# Side-chain chemistry of a minibinder for an Ogataea COX assembly protein

The helical site considered here, on a COX assembly mitochondrial protein from Ogataea, poses a problem of mixed chemistry. Aromatic and aliphatic side chains lie beside polar and charged ones, so a binder must cover greasy surface without stranding groups that need hydrogen bonds. All structures and binding outcomes below are computational predictions, with no measurement behind them.

Target sequence: MWFRKSETTDDKLPEELQKYVDSKESTISDRQLKQLLAKQTDGREIGSESKDQTDPKYDRVQQQSIKEAYRVEMYKREYPVSEAISINCAELFEKFLQCDKARNVWSSECVPLWKMVRECQRIQKEAFVTFDYEYMDKIEEMDAIRQTCDRLFTKHFKTPEDTESHEKNFQYSLDLKHERERFYERFGK

Starting binder sequence: DPIETIIALIKKGDKDSLRIAKQYIYYLKYKLRKANPDSEETIKAIEYLDKLKEIVEEKLKKFE

Here is the predicted structure of the unmutated complex.
């Protein structure tokens, strides 16, 4: 249903979008963006390690401290809570998109998938807050929280009905408390 | 097509359509970063998507 309006250039287009489209050169064309996105079939790259740029001429302790603080700041800019949650829910969203392409977005078969995406976002936001994600100062801590929150959600909630189940929510809450304790023990908090 | 889809959702403008558009923008940013994190094309594409996200977020404010 909502696909049918993609080519229409009527007066309903928001002016901010129109102004952006009419700018003399967007930094990337729509065609180039589509081609870049299509190129992503080669899957996931887990090695998130950047190239190390340490200069051995300097005081290694001080340079390592400065370099790490910069890396943490960059990580927080790239993975704020909203982005991290969306990444964890991305596979569910992909399933919703595949359902929508095959059917109408609001068919009775696709609505539960969108509900599952919304519940993923809600439940994981609560988990990220429980781990104090925004207050972490080490990349390893933030990575561990993201992975743990994703794992906890996926373990307990397979269907939208699971998110409404008192039993599933209770077991999730116990597991969340346990995983928070393990996290603090692991990182000496 | 993803960009045309996002624009169509923004034009529809109801709360659920805007939420879908927002998640779609995050999804595309994630895929772009995973494929080519340091390329100039990826950086430019993310900037474009962030502009769309600002529009979506502004429109969502009226549903608070």
């Amino acid at each position: 249903m909502w696909f049918r309006k993609s080519e229409t250039t009527d007066d309903k287009l928001p002016e901010e979008l129109q102004k952006y489209v009419d700018s003399k050169e967007s930094t990337i064309s729509d065609r180039q963006l589509k081609q870049l996105l299509a190129k992503q079939t080669d899957g996931r790259e887990i090695g998130s390690e950047s190239k190390d740029q340490t200069d051995p001429k300097y005081d290694r302790v001080q340079q390592q401290s400065i370099k790490e603080a910069y890396r943490v700041e960059m990580y927080k800019r790239e993975y704020p809570v909203s982005e991290a949650i969306s990444i964890n829910c991305a596979e569910l969203f992909e399933k919703f998109l595949q359902c929508d392409k095959a059917r109408n977005v609001w068919s009775s078969e696709c609505v539960p998938l969108w509900k599952m995406v919304r519940e993923c976002q809600r439940i994981q936001k609560e988990a990220f807050v429980t781990f104090d994600y925004e207050y972490m100062d080490k990349i390893e801590e933030m990575d561990a929280i993201r992975q743990t929150c994703d794992r906890l959600f996926t373990k307990h909630f397979k269907t939208p009905e699971d998110t409404e189940s008192h039993e599933k929510n209770f077991q999730y809450s116990l597991d969340l408390k346990h995983e928070r304790e393990r996290f603090y023990e692991r990182f000496g908090k | 097509d993803p960009i045309e889809t996002i624009i169509a959702l923004i034009k529809k403008g109801d709360k659920d359509s805007l939420r879908i558009a927002k998640q779609y923008i995050y999804y595309l940013k994630y895929k772009l970063r995973k494929a080519n994190p340091d390329s100039e094309e990826t950086i430019k594409a993310i900037e474009y998507l962030d502009k769309l996200k600002e529009i979506v977020e502004e429109k969502l404010k009226k549903f608070e």

The binder has 64 residues in three helices, with helix 2 making most of the contacts. Mutated positions always belong to the binder, and each mutant is made from, and compared with, the running best.

## Helix 1 and the middle of helix 2

The first mutant combines A to K at position 8 with L to E at position 28. Neither original residue touches the target steadily. Predicted binding is reduced. The binder adopts a different pose, though neither new residue finds a steady partner, so the contacts leave the loss unexplained.

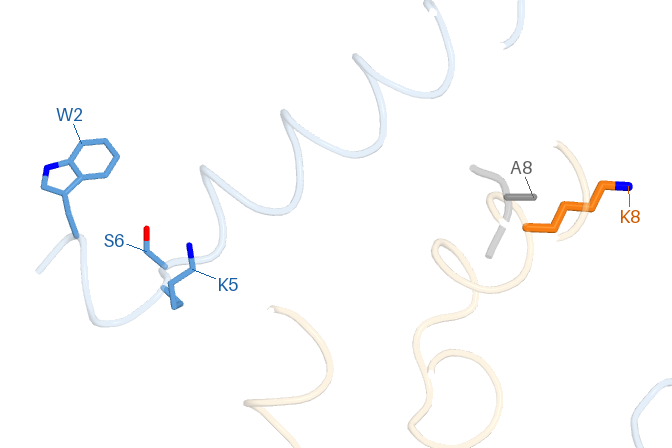
A to K at position 8 near target W2, K5 and S6, with the old side chain gray, the new one orange and target residues blue. Here and below, any dashes link polar atoms that lie close in one sampled model; the discussion ignores those that don't recur across predictions.

R to M at position 19 is paired with Y to L at position 24. The arginine lies against target W114, near the like-charged R118, and the tyrosine against target F93 and L97. The predicted effect is strongly negative, and no reliable pose emerges. Leucine may not replace the ring's broad packing surface, but either mutation could be responsible.

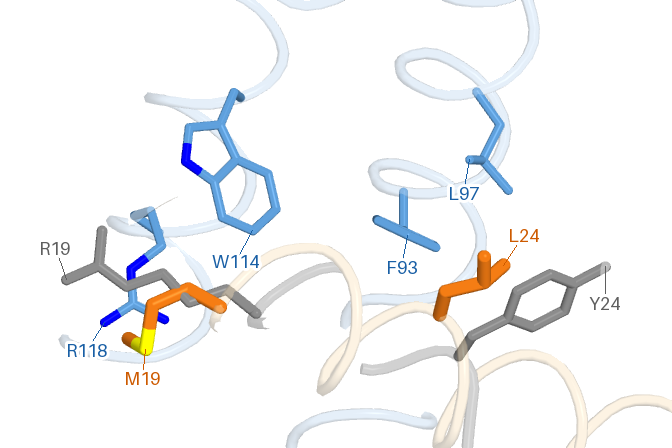
Y to L at position 24 and R to M at position 19, with target F93, L97, W114 and R118.

Next come I to Y at position 3, which has no lasting contact, and Q to L at position 23, where glutamine hydrogen-bonds to target S86 and Q121 and rests on F93. Predicted binding falls sharply, leaving the binder's placement uncertain. Leucine cannot hydrogen-bond through its side chain and may strand those polar partners.

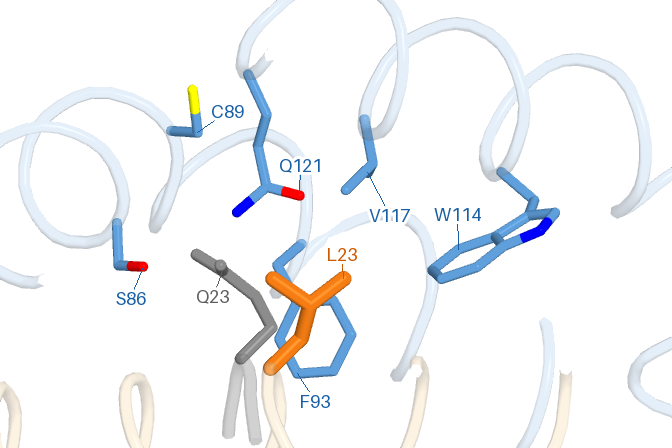
Q to L at position 23, with target S86, F93 and Q121.

D to L at position 1, which lacks a steady partner, accompanies Y to R at position 24, the ring on target F93 and L97. Predicted binding is greatly reduced, with no dependable complex. A charge probably suits this hydrophobic patch poorly.

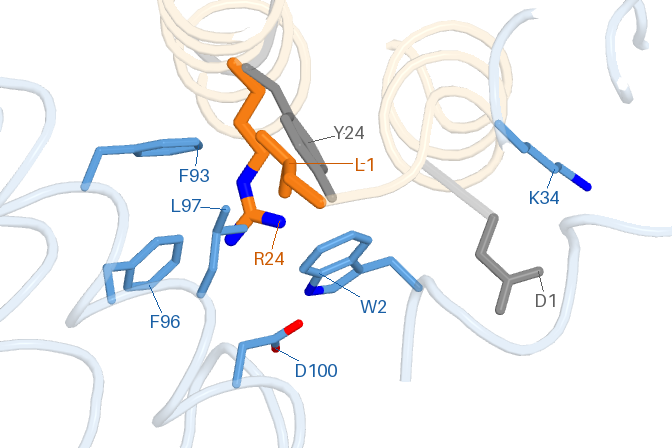
Y to R at position 24 and D to L at position 1, overlaid on the earlier pose, with target W2, F93 and L97.

## Around target W106 and W114

Another mutant carries D to E at position 16, which touches target W106, and Y to F at position 48, which touches target Y20. The predicted effect is positive, and both mutations enter the running best. In a shifted pose, binder E16 keeps W106, hydrogen-bonds to W114 and forms a salt bridge with R118, while binder F48 contacts target Y20 and T27. Glutamate's extra methylene plausibly supplies the reach, although neither mutation is tested alone.

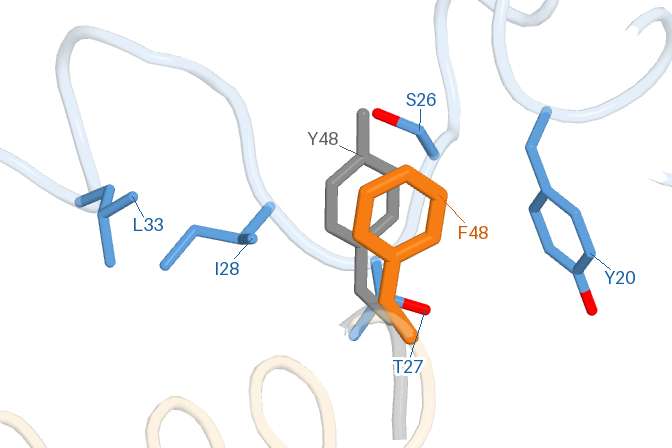
Y to F at position 48, with target Y20 and T27.

R to K at position 19 comes with Y to H at position 26. The arginine now packs against target W114 and R118; the tyrosine hydrogen-bonds to target S82 and lies along E83 and S86. Predicted binding is much reduced. The pose shifts, lysine keeps W114 but loses the packing on R118, and histidine bonds to E83 instead of S82. Charge alone may not replace arginine's flat guanidinium group, and histidine may be too short for S82.

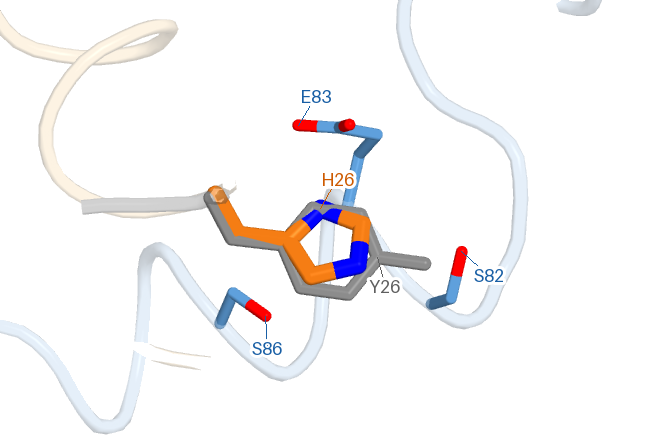
Y to H at position 26, with target S82, E83 and S86.

R to W at position 19, again beside target W114 and R118, is joined by K to Q at position 59, which contacts target P14. The predicted effect is severely negative, and the binder cannot be placed with confidence. Methionine, lysine and tryptophan all accompany large losses, suggesting that arginine's shape matters despite the neighboring positive charge.

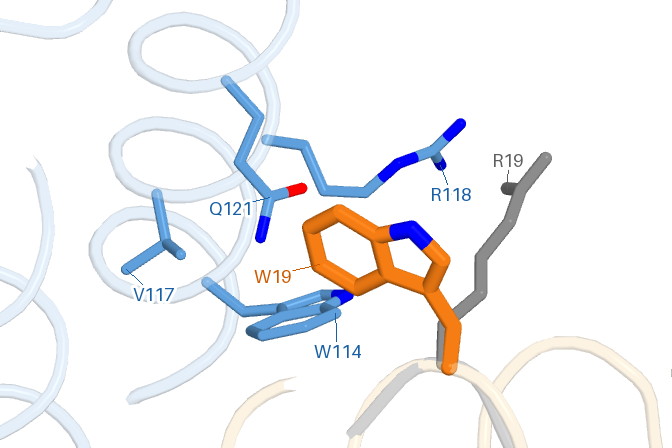
R to W at position 19, overlaid on the earlier pose, with target W114 and R118.

K to T at position 12, which grazes target W106, is combined with I to V at position 20, nestled among target F93, F96, W106 and W114. Predicted binding is essentially unchanged, so the running best stands. The pose shifts and threonine has no steady contact, but valine retains those aromatic partners. The pocket appears to tolerate a smaller β-branched residue.

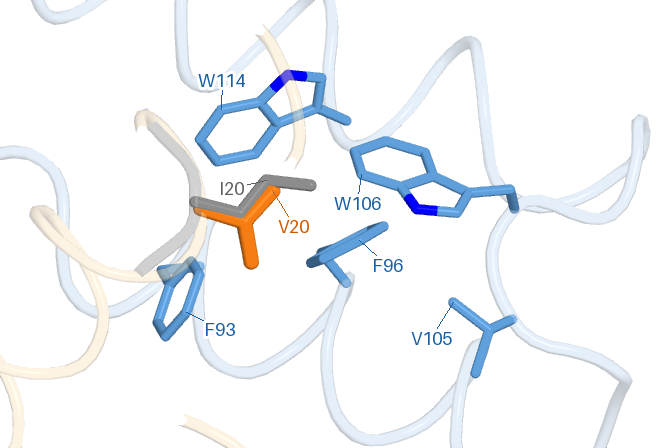
I to V at position 20, with target F93, F96, W106 and W114.

## Along target F93 and L97

Y to F at position 27 is paired with K to H at position 31. The tyrosine covers target A90, F93, E94 and L97, and the lysine touches target L37. The predicted effect is negative. Phenylalanine keeps the same neighbors, but histidine loses L37, and in the shifted pose binder Q23 loses its bond to the target S86 backbone. Either the missing hydroxyl or the missing lysine could matter.

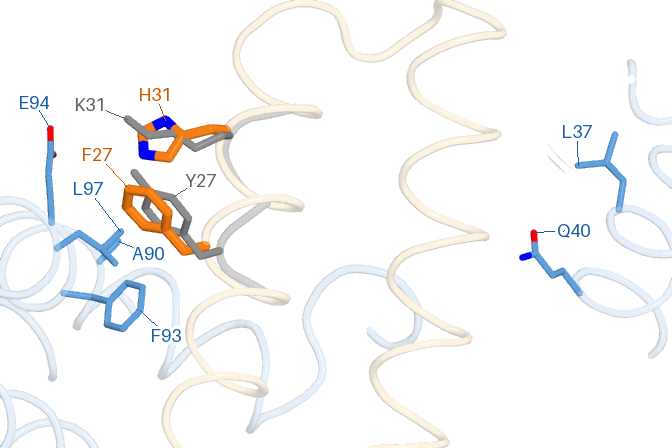
Y to F at position 27 and K to H at position 31, with target L37, F93, E94 and L97.

E to Y at position 16 replaces the partner of target W106, W114 and R118, while Y to M at position 27 replaces the ring spanning target A90 to L97. Predicted binding drops steeply, and no trustworthy pose remains. Losing the carboxylate, the ring or both could account for this.

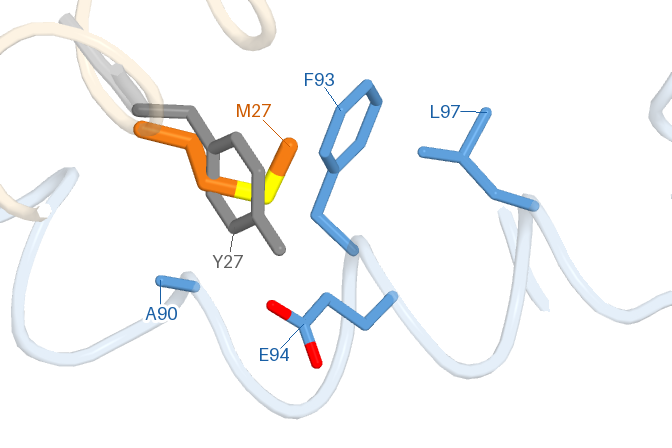
Y to M at position 27, with target A90, F93, E94 and L97.

Y to R at position 24, on target F93 and L97, returns with I to L at position 6, which has no steady contact. Again the predicted effect is strongly negative and the placement unreliable. Recurrence with a different companion points toward the arginine.

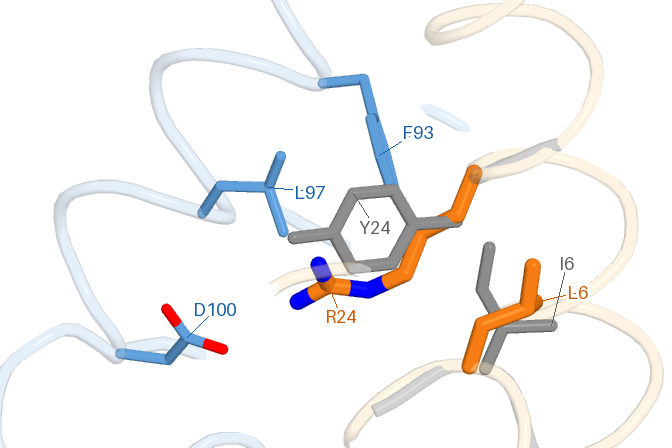
Y to R at position 24 and I to L at position 6, overlaid on the earlier pose, with target F93 and L97.

Y to N at position 27, against target F93 and its neighbors, comes with K to S at position 53, which only brushes target E83. Predicted binding is greatly reduced. The binder docks differently, with asparagine on target Y135 and serine unpartnered. A small amide probably cannot cover the original patch.

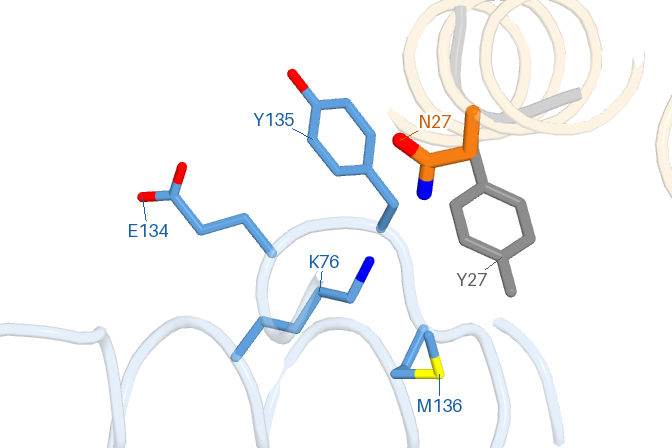
Y to N at position 27, with the old binder overlaid on the new pose near target E134, Y135 and M136.

I to L at position 20, in the target's aromatic pocket, accompanies K to R at position 31, beside target L37. Predicted binding suffers a large reduction. Leucine retains the aromatic neighbors, but arginine loses L37, and the pose shifts, separating binder Q23 from target S86. Since valine is tolerated, the pocket may prefer β-branching, though position 31 could equally be responsible.

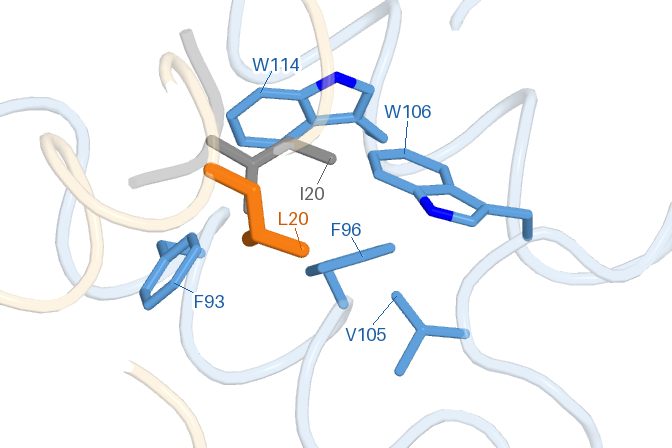
I to L at position 20, with target F93, F96, W106 and W114.

Y to L at position 24, on target F93 and L97, now joins K to Y at position 31, on target L37. The predicted effect is heavily negative, with no credible pose. Every replacement at position 24 accompanies such a collapse, suggesting that hydrophobicity without the tyrosine ring is insufficient.

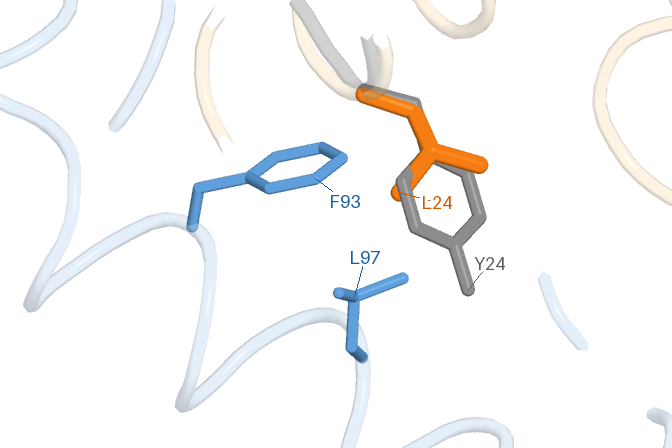
Y to L at position 24, overlaid on the earlier pose, with target F93 and L97.

## Near target Q121 and the periphery

Q to T at position 23 is paired with K to R at position 51. The glutamine bonds to target S86 and Q121 and contacts F93 and W114; the lysine rests on target Y20. Predicted binding is improved, and this mutant becomes the running best. Threonine gives up S86 but keeps the other partners, and arginine stays on Y20. As the pose shifts, binder Y27 gains a hydrogen bond and binder K31 a salt bridge, both with target E94. Unlike leucine, threonine can both pack and bond to Q121, which may explain the gain, although its contribution is not isolated.

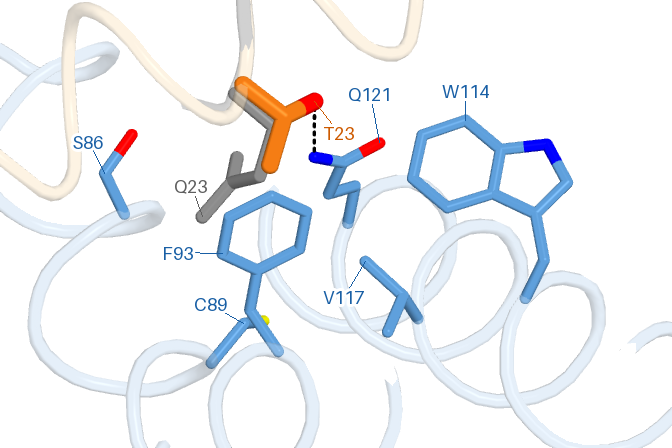
Q to T at position 23, with target S86, F93, W114 and Q121.

D to G at position 1 and N to D at position 36 alter loop residues without steady contacts. The predicted effect is neutral, and neither is kept. In a shifted pose, binder D36 forms a salt bridge with target K39 and a hydrogen bond with T41, while the binder's N-terminus meets target D30. These peripheral bonds may barely repay the cost of displacing water.

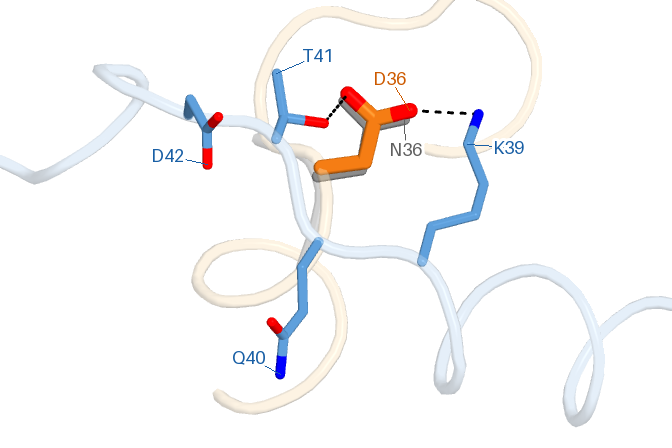
N to D at position 36, with target K39 and T41.

E to P at position 40, which has no steady partner, is combined with R to E at position 51, on target Y20. Predicted binding is about the same, leaving the running best in place. Neither new residue holds a contact, and the shifted pose pairs binder R33 with target E78 while bringing binder D50 near the like-charged target E83. The contact between position 51 and Y20 seems dispensable.

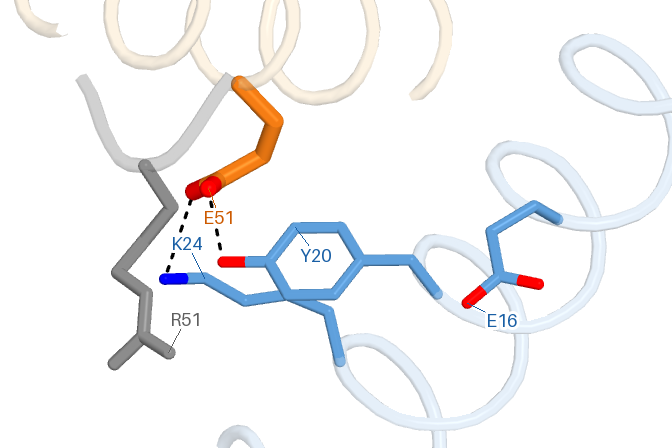
R to E at position 51, with target E16, Y20 and K24.

## What the target asks of a binder

The best design overall carries D to E at position 16, Q to T at position 23, Y to F at position 48 and K to R at position 51. Its modelled interface is confident, and its predicted binding is greatly improved over the start.

Final binder sequence: DPIETIIALIKKGDKESLRIAKTYIYYLKYKLRKANPDSEETIKAIEFLDRLKEIVEEKLKKFE

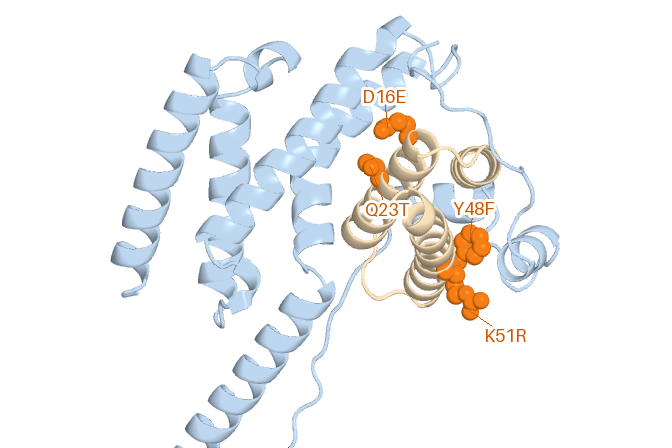
The final complex, with the target pale blue, the binder pale orange and the changed side chains as orange spheres.

The predictions favor an interface carried by binder helix 2, although paired mutations make individual assignments tentative. Its core wants isoleucine or valine at position 20 in the aromatic pocket, and tyrosines at 24 and 27 over target F93 and L97. Around these, the models prefer glutamate at 16 and arginine at 19 by target W114, threonine at 23 for Q121, tyrosine at 26 for S82, and lysine at 31 for E94. Binder K29 and R33 pair with target E83, and binder Y30 covers target I87 and A90, but these positions remain untested.

The predictions argue against charged or nonaromatic replacements at 24 and 27, leucine at 20 or 23, and substitutions at 19 or 31. Extra contacts from the binder's loops bring no evident predicted benefit.